Nanobody design against a helix-turn-helix transcriptional regulator

The target is a helix-turn-helix transcriptional regulator from uncultured Acetatifactor sp., possibly a single domain of it: MLRRQIMNNPQFTWTVAKMAEQLHVSPGHLQLLYKQQFGLSCMDDVIACRIRKAKDLLLYTDHGISEIAEQYGYLYIEHFCRQFRKNTGMTPSQFRNTNSP

Starting nanobody, numbered sequentially along the chain: DVQLVESGGGLVQAGGSLGLSCAASGTTIRRAEMGWYRQAPGKQREMVATSNPRGFTMYADSAKGRFTISRDNAKNTVYLQMNSLKPEDTAVYYCNYLLQLRGGETLSYWGQGTQVTVSS

Predicted complex (target, then binder):
Amino acid sequence: MLRRQIMNNPQFTWTVAKMAEQLHVSPGHLQLLYKQQFGLSCMDDVIACRIRKAKDLLLYTDHGISEIAEQYGYLYIEHFCRQFRKNTGMTPSQFRNTNSP
Amino acid sequence: DVQLVESGGGLVQAGGSLGLSCAASGTTIRRAEMGWYRQAPGKQREMVATSNPRGFTMYADSAKGRFTISRDNAKNTVYLQMNSLKPEDTAVYYCNYLLQLRGGETLSYWGQGTQVTVSS
């Protein structure tokens, strides 16, 4: 199943084109089917998965922010920080400082 | 201009091995996710193996344990070593280049493909 492959391999670039090819559908058809089945876009689901896993690393390791971003498929740290803030309301550093045990 | 040139395809007997190469020009592969895809007659193109810039690899279930993707950034080339080949592996094999841009877009390029034929 594509969703399981994405969740097991978050360090890879997942584009709509790539996912549509794996499901043998057009990109437009993929977006429709994914939204109908899961209630969010396929790209939003990938982002949510990455952010959820990144939170664990932020809370339970001392890995650097750039190291975490690379592990979850972000070539540019500013993209990671932007998406993290959009999904959590704060930067990765703020999250770690506020929520770490 | 970016070009990807696959080579190493050919005819091989079942159980044999074949090594594919994809040489890139007009760009560096160092920051790109490089992949091998294949398309058999009457079927849609499918992912075989990918390699991200940090050295992680991902394989289709049909390729695990038999195929190995590798890259040589100095030679700007990505490879696919295929062992224990089966007739079902017969396809045109394509090299893919996928790059994240700072602005949030991605660039994707494809080679023209190399034919692999596995006879029983």

All structures and effects below are computed, not measured, and real binding may differ.

1. What does N52A/T106D do to the starting nanobody? Prediction: the modelled interaction gets weaker. The substitutions remove an amide from CDR2 and add a negative charge to CDR3. Neither design docks convincingly, so contacts cannot explain the difference. The starting sequence remains the template, the best design so far.

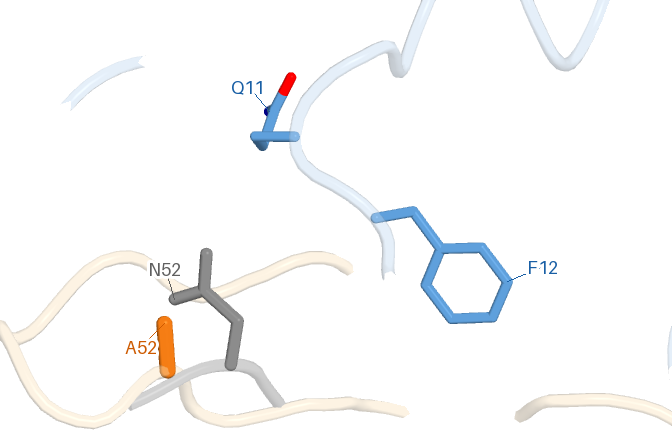
N52A near target Gln11 and Phe12, with the old side chain gray, the new one orange and target residues blue. These views use one predicted model apiece and draw its polar contacts as dashes; only those that persist from model to model count as bonds in the text.

2. How does E33Q/F56N/N96L/S108D compare? Prediction: it is far more likely to bind, by the model, and becomes the template. A defined pose appears. Gln33 in CDR1 packs against the target's loop residues Phe12 and Thr13 and hydrogen-bonds to the Thr13 backbone, while Asn56 in CDR2 rests on target Gln11 and Phe12. In CDR3, Leu96 lies against the target's helical Lys18, whose positive charge pairs with Asp108. Any of the four substitutions could drive the gain.

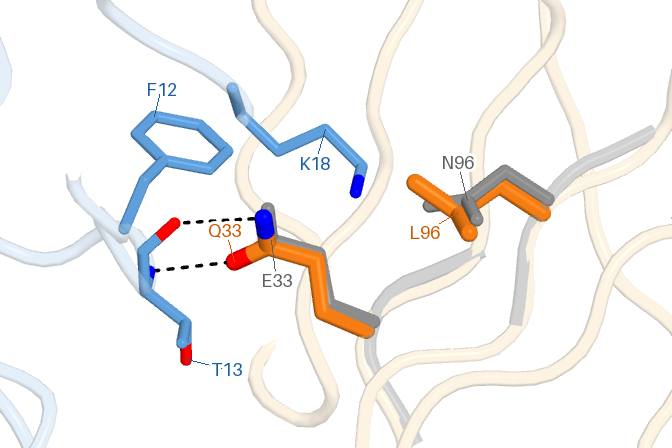
E33Q and N96L with target Phe12, Thr13 and Lys18.

3. What follows from R31H/R54Q/L96I/L98Y? Prediction: affinity decreases. Arg54 in CDR2 packs on target Glu70 and Gln71 and forms a salt bridge with Glu70; uncharged Gln54 makes only a hydrogen bond to the Glu70 backbone. Ile96 merely grazes target Lys18, while His31 and Tyr98 keep their predecessors' contacts with target Leu75 and Thr13. Hydrogen bonds elsewhere are both gained and lost, so the cause is uncertain.

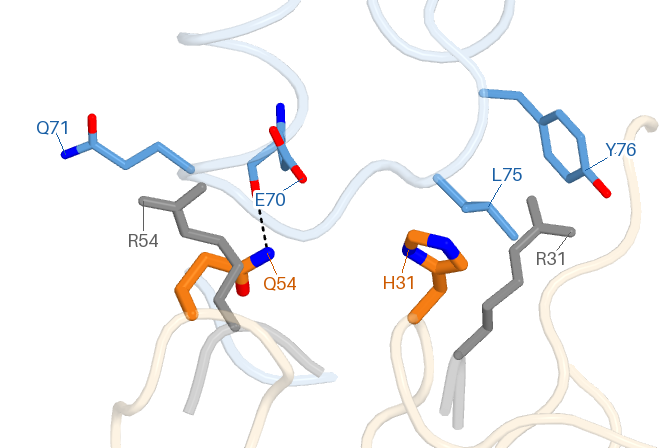
R54Q and R31H with target Glu70, Gln71, Leu75 and Tyr76.

4. What about R54Q/G104L? Prediction: the pair is strongly deleterious, leaving no reliable pose. Arg54's charge is removed again, and leucine replaces a CDR3 glycine that brushes target His79. Since Gln54 allows docking in candidate 3, added bulk or reduced flexibility at 104 may contribute.

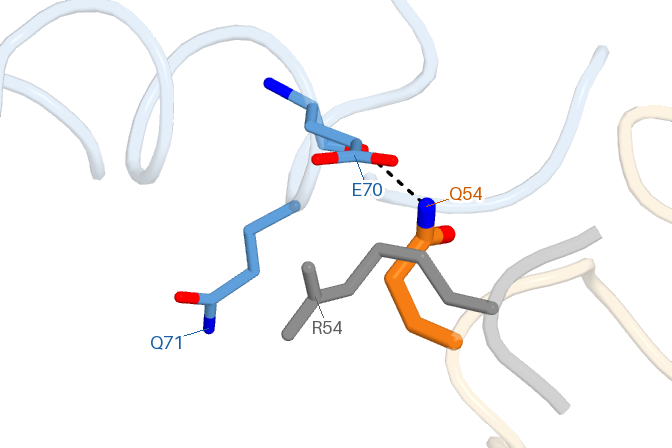
R54Q with target Glu70 and Gln71.

5. How does Q100A/R102E fare? Prediction: the modelled interaction gets much weaker, and docking becomes uncertain. In the template's CDR3, Gln100 hydrogen-bonds to target Thr13 and the backbone of Gly73 and Leu75. Arg102 packs on target Tyr76, forms a salt bridge with Glu78 and hydrogen-bonds through its backbone to His79. Alanine cannot make those side-chain bonds, and glutamate would probably repel Glu78.

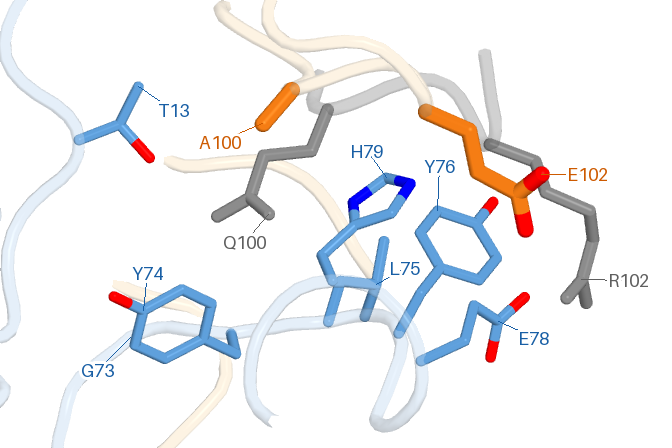
Q100A/R102E laid onto the template's pose, with target Thr13, Gly73 to Tyr76, Glu78 and His79.

6. What is the effect of R31K/L99E? Prediction: it is neutral, and the template stays. Lys31 packs on target Leu75 as arginine does, plausibly through the nonpolar stretch both side chains share. Leu99 only skims Leu75 and Glu99 has no lasting target contact, so little seems at stake there.

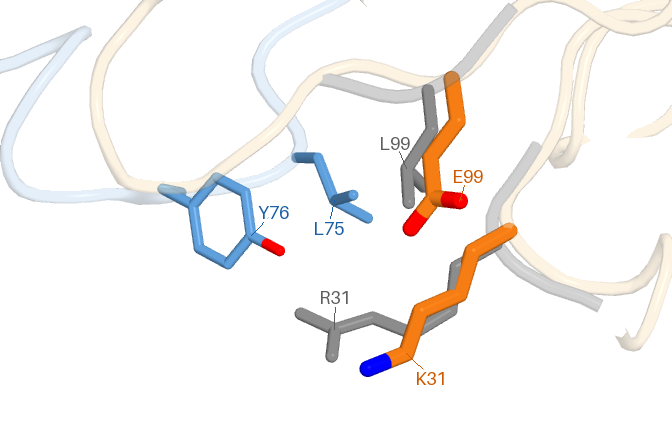
R31K/L99E with target Leu75 and Tyr76.

7. Where does N56L/T106S lead? Prediction: the candidate is much less likely to bind, by the model, and has no settled pose. Leucine replaces the polar amide lying against target Gln11 and Phe12. Serine lacks the methyl group that may help Thr106 in CDR3 pack on target Thr15. Either change could be responsible.

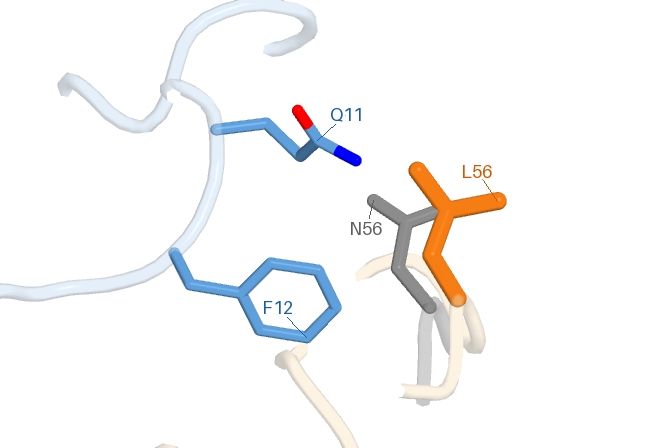
N56L with target Gln11 and Phe12.

8. How does the template respond to N52Y/N56V in CDR2? Prediction: affinity decreases sharply, and the model cannot place the nanobody reliably. Asn52 hydrogen-bonds to the target's Gln11 backbone and packs on Phe12, with Asn56 touching the same residues. A large ring and a branched hydrophobe may fit this loop less well than two compact amides.

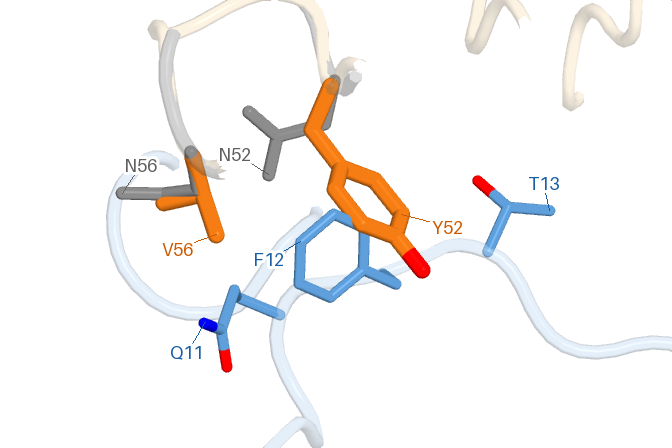
N52Y/N56V laid onto the template's pose, with target Gln11, Phe12 and Thr13.

9. What happens with R102K/G103Q? Prediction: the pair is very harmful, and the defined pose disappears. Lysine keeps the positive charge but lacks arginine's flat guanidinium group, which may suit target Tyr76 and Glu78 together. Alternatively, glutamine may crowd or stiffen the loop where Gly103 skims target His79.

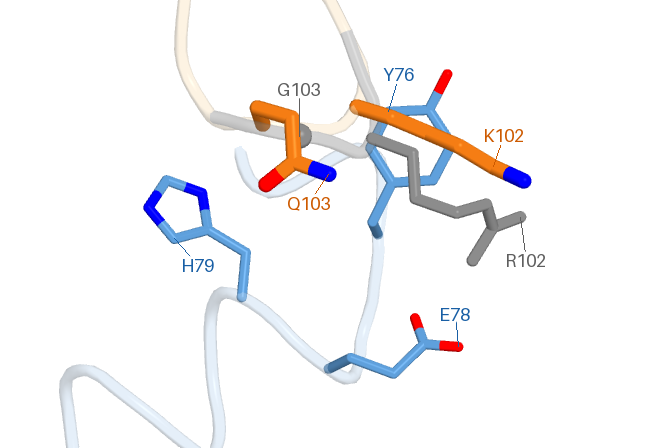
R102K/G103Q with target Tyr76, Glu78 and His79.

10. What does L96N/Q100E change? Prediction: it is harmless but no improvement, so it is not kept. Asn96 hydrogen-bonds to target Lys18 where leucine packs. Glu100 trades glutamine's contacts for a backbone hydrogen bond to target Tyr76. Binder Leu98 and Arg102 gain contacts with target Thr15 and Tyr76 respectively, while Arg31 leaves Leu75. These exchanges appear to balance.

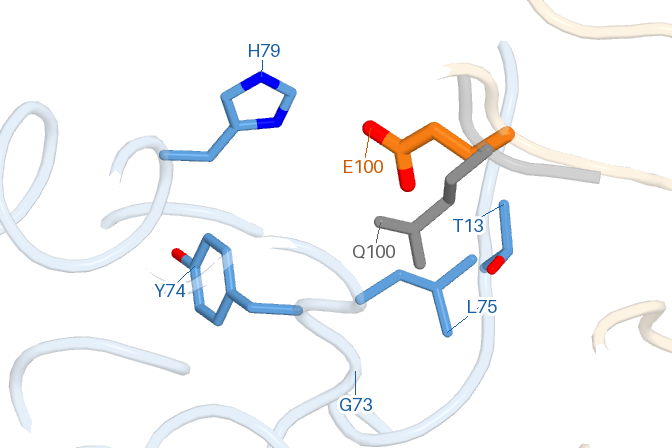
Q100E with target Thr13, Gly73, Tyr74, Leu75 and His79.

11. How does R54K/L98I perform? Prediction: the modelled interaction gets far weaker, with no trustworthy pose. Both substitutions are conservative, but lysine shortens the reach toward target Glu70 and Gln71, and isoleucine branches closer to the backbone where Leu98 meets target Thr13. Shape may matter beyond charge and hydrophobicity.

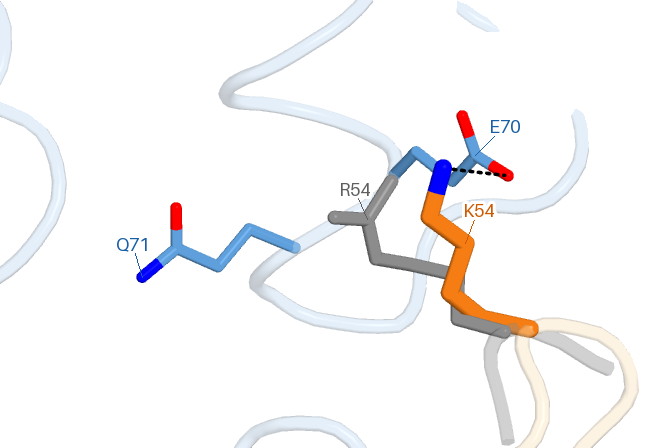
R54K with target Glu70 and Gln71.

12. What comes of R31K/T50Y? Prediction: the pair is beneficial and gives the new template. Lys31 maintains the packing on target Leu75. In CDR2, Tyr50 meets target Phe12 as threonine does, but offers a broader, aromatic surface. R31K is also part of neutral candidate 6, which points to the tyrosine without isolating it.

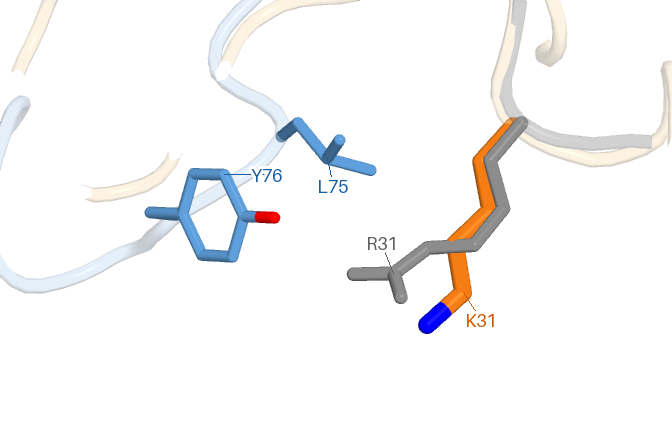
R31K with target Leu75 and Tyr76.

13. What is the result of Y50W/E105G? Prediction: affinity increases, and this candidate becomes the template. Tyr50 packs only on target Phe12, whereas the larger Trp50 also reaches Trp14 and Lys18. Binder Tyr37 and Leu98 pick up packing on target Glu21 and Thr13. The wider ring is a plausible cause. Neither residue at 105 steadily touches the target, though glycine could help indirectly by loosening CDR3.

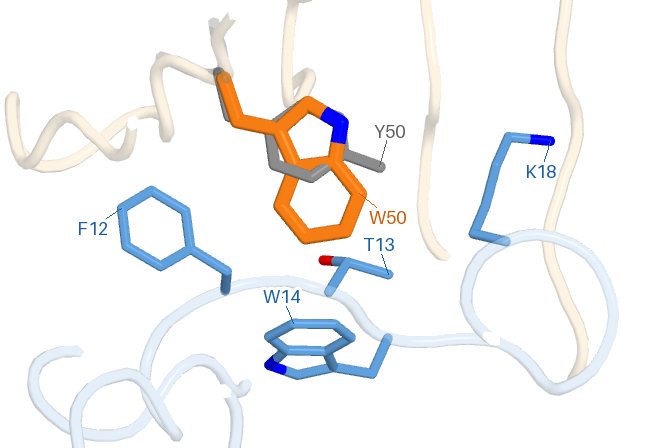
Y50W with target Phe12, Thr13, Trp14 and Lys18.

14. How does R54L/N56M/L99F/T106N measure up? Prediction: it is less likely to bind, by the model, though it still docks. Leu54 keeps target Glu70 but loses Gln71, Met56 keeps Gln11 but loses Phe12, and Asn106 only grazes Thr13 and Thr15. Phe99 packs more fully on target Leu75 and Gln100 gains a backbone bond to Tyr76, apparently too little to compensate.

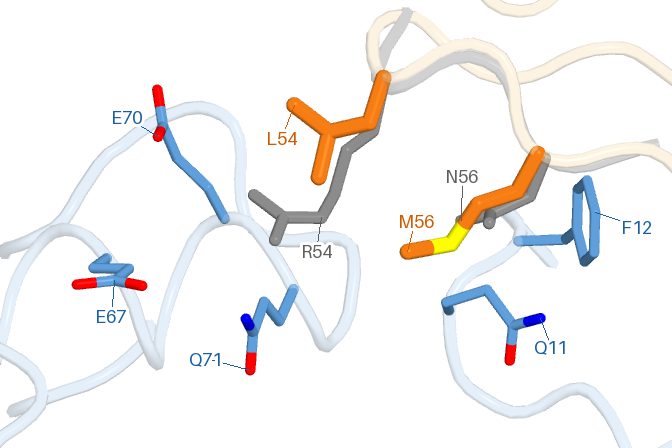
R54L and N56M with target Gln11, Phe12, Glu67, Glu70 and Gln71.

15. What does L96R/L99F/L101I/R102K do to CDR3? Prediction: it is strongly deleterious, and no clear pose emerges. Arg96 would put a positive charge beside target Lys18, and Arg102's fit against target Tyr76 and Glu78 is altered again. The leucines at 99 and 101 make only marginal contacts, so the other two substitutions are likelier causes.

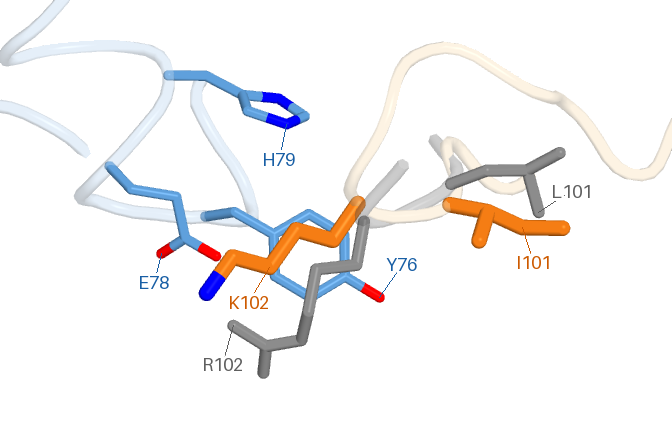
R102K and L101I laid onto the template's pose, with target Tyr76, Glu78 and His79.

16. What about R54K/L96G/L99R/L101I? Prediction: affinity decreases greatly, although a pose survives. Lys54 forms a salt bridge with target Glu70, which Arg54 lacks in this template, but loses Gln71. Gly96 gives up target Lys18, which binder Tyr37 and Leu98 now contact instead. Arg99 and Ile101 only brush the target around Tyr76. These mixed shifts do not fully explain so large a drop.

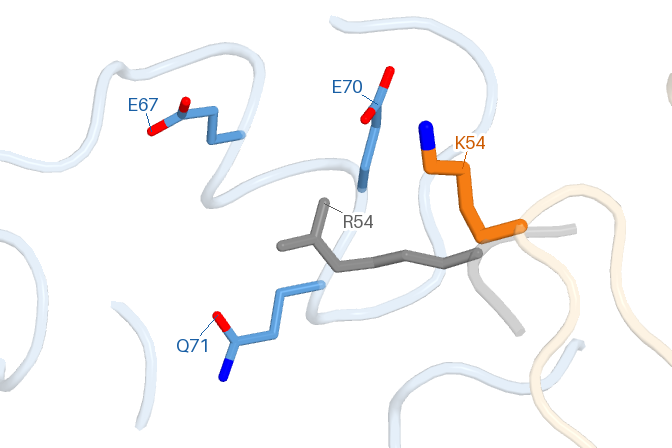
R54K with target Glu67, Glu70 and Gln71.

17. How does N52T/R102M turn out? Prediction: the pair is very harmful, leaving the placement unresolved. Shorter threonine may miss Asn52's hydrogen bond to the target's Gln11 backbone. Methionine could still pack on target Tyr76 but cannot form a salt bridge with Glu78.

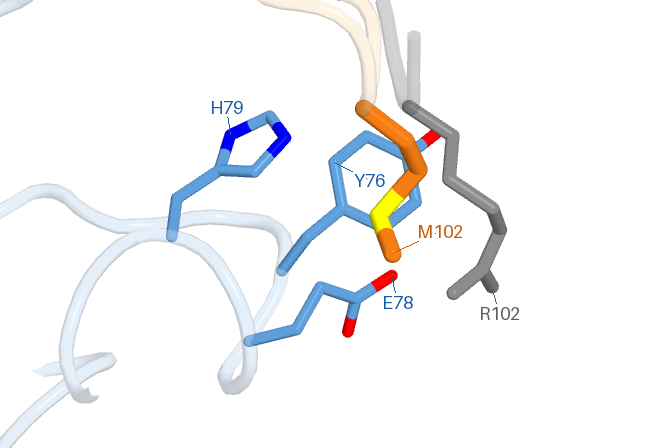
R102M laid onto the template's pose, with target Tyr76, Glu78 and His79.

Candidate 13 is the best design overall, with a confidently modelled interface and far higher predicted affinity than the start. It carries R31K/E33Q/T50W/F56N/N96L/E105G/S108D: DVQLVESGGGLVQAGGSLGLSCAASGTTIRKAQMGWYRQAPGKQREMVAWSNPRGNTMYADSAKGRFTISRDNAKNTVYLQMNSLKPEDTAVYYCLYLLQLRGGGTLDYWGQGTQVTVSS

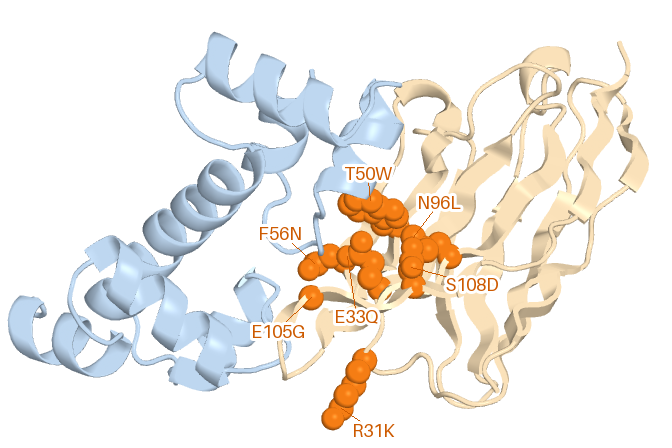
The final complex, with the target pale blue, the binder pale orange and side chains that differ from the start as orange spheres.

What does this target want from a binder? Around its loop from Gln11 to Thr15, the predictions favor a large aromatic at binder position 50, amides at 33, 52 and 56, and packing from Met58, Leu98 and Thr106. Its Lys18 is met by Asp108 and by leucine at 96, where asparagine also seems acceptable. Framework residues extend the interface, with Tyr37 and Arg45 on target Glu21 and Gln44 on target His24.

Along the target's stretch from Glu70 to His79, the predictions favor arginine at binder positions 54 and 102, lysine or arginine at 31, and glutamine at 100, with glutamate tolerated there alongside Asn96. They argue against replacing either Arg54 or Arg102, even with lysine, and against hydrophobes at 56, positive charge at 96 and bulk in place of Gly103 or Gly104. Because substitutions always come in groups here, each single-position preference remains an inference.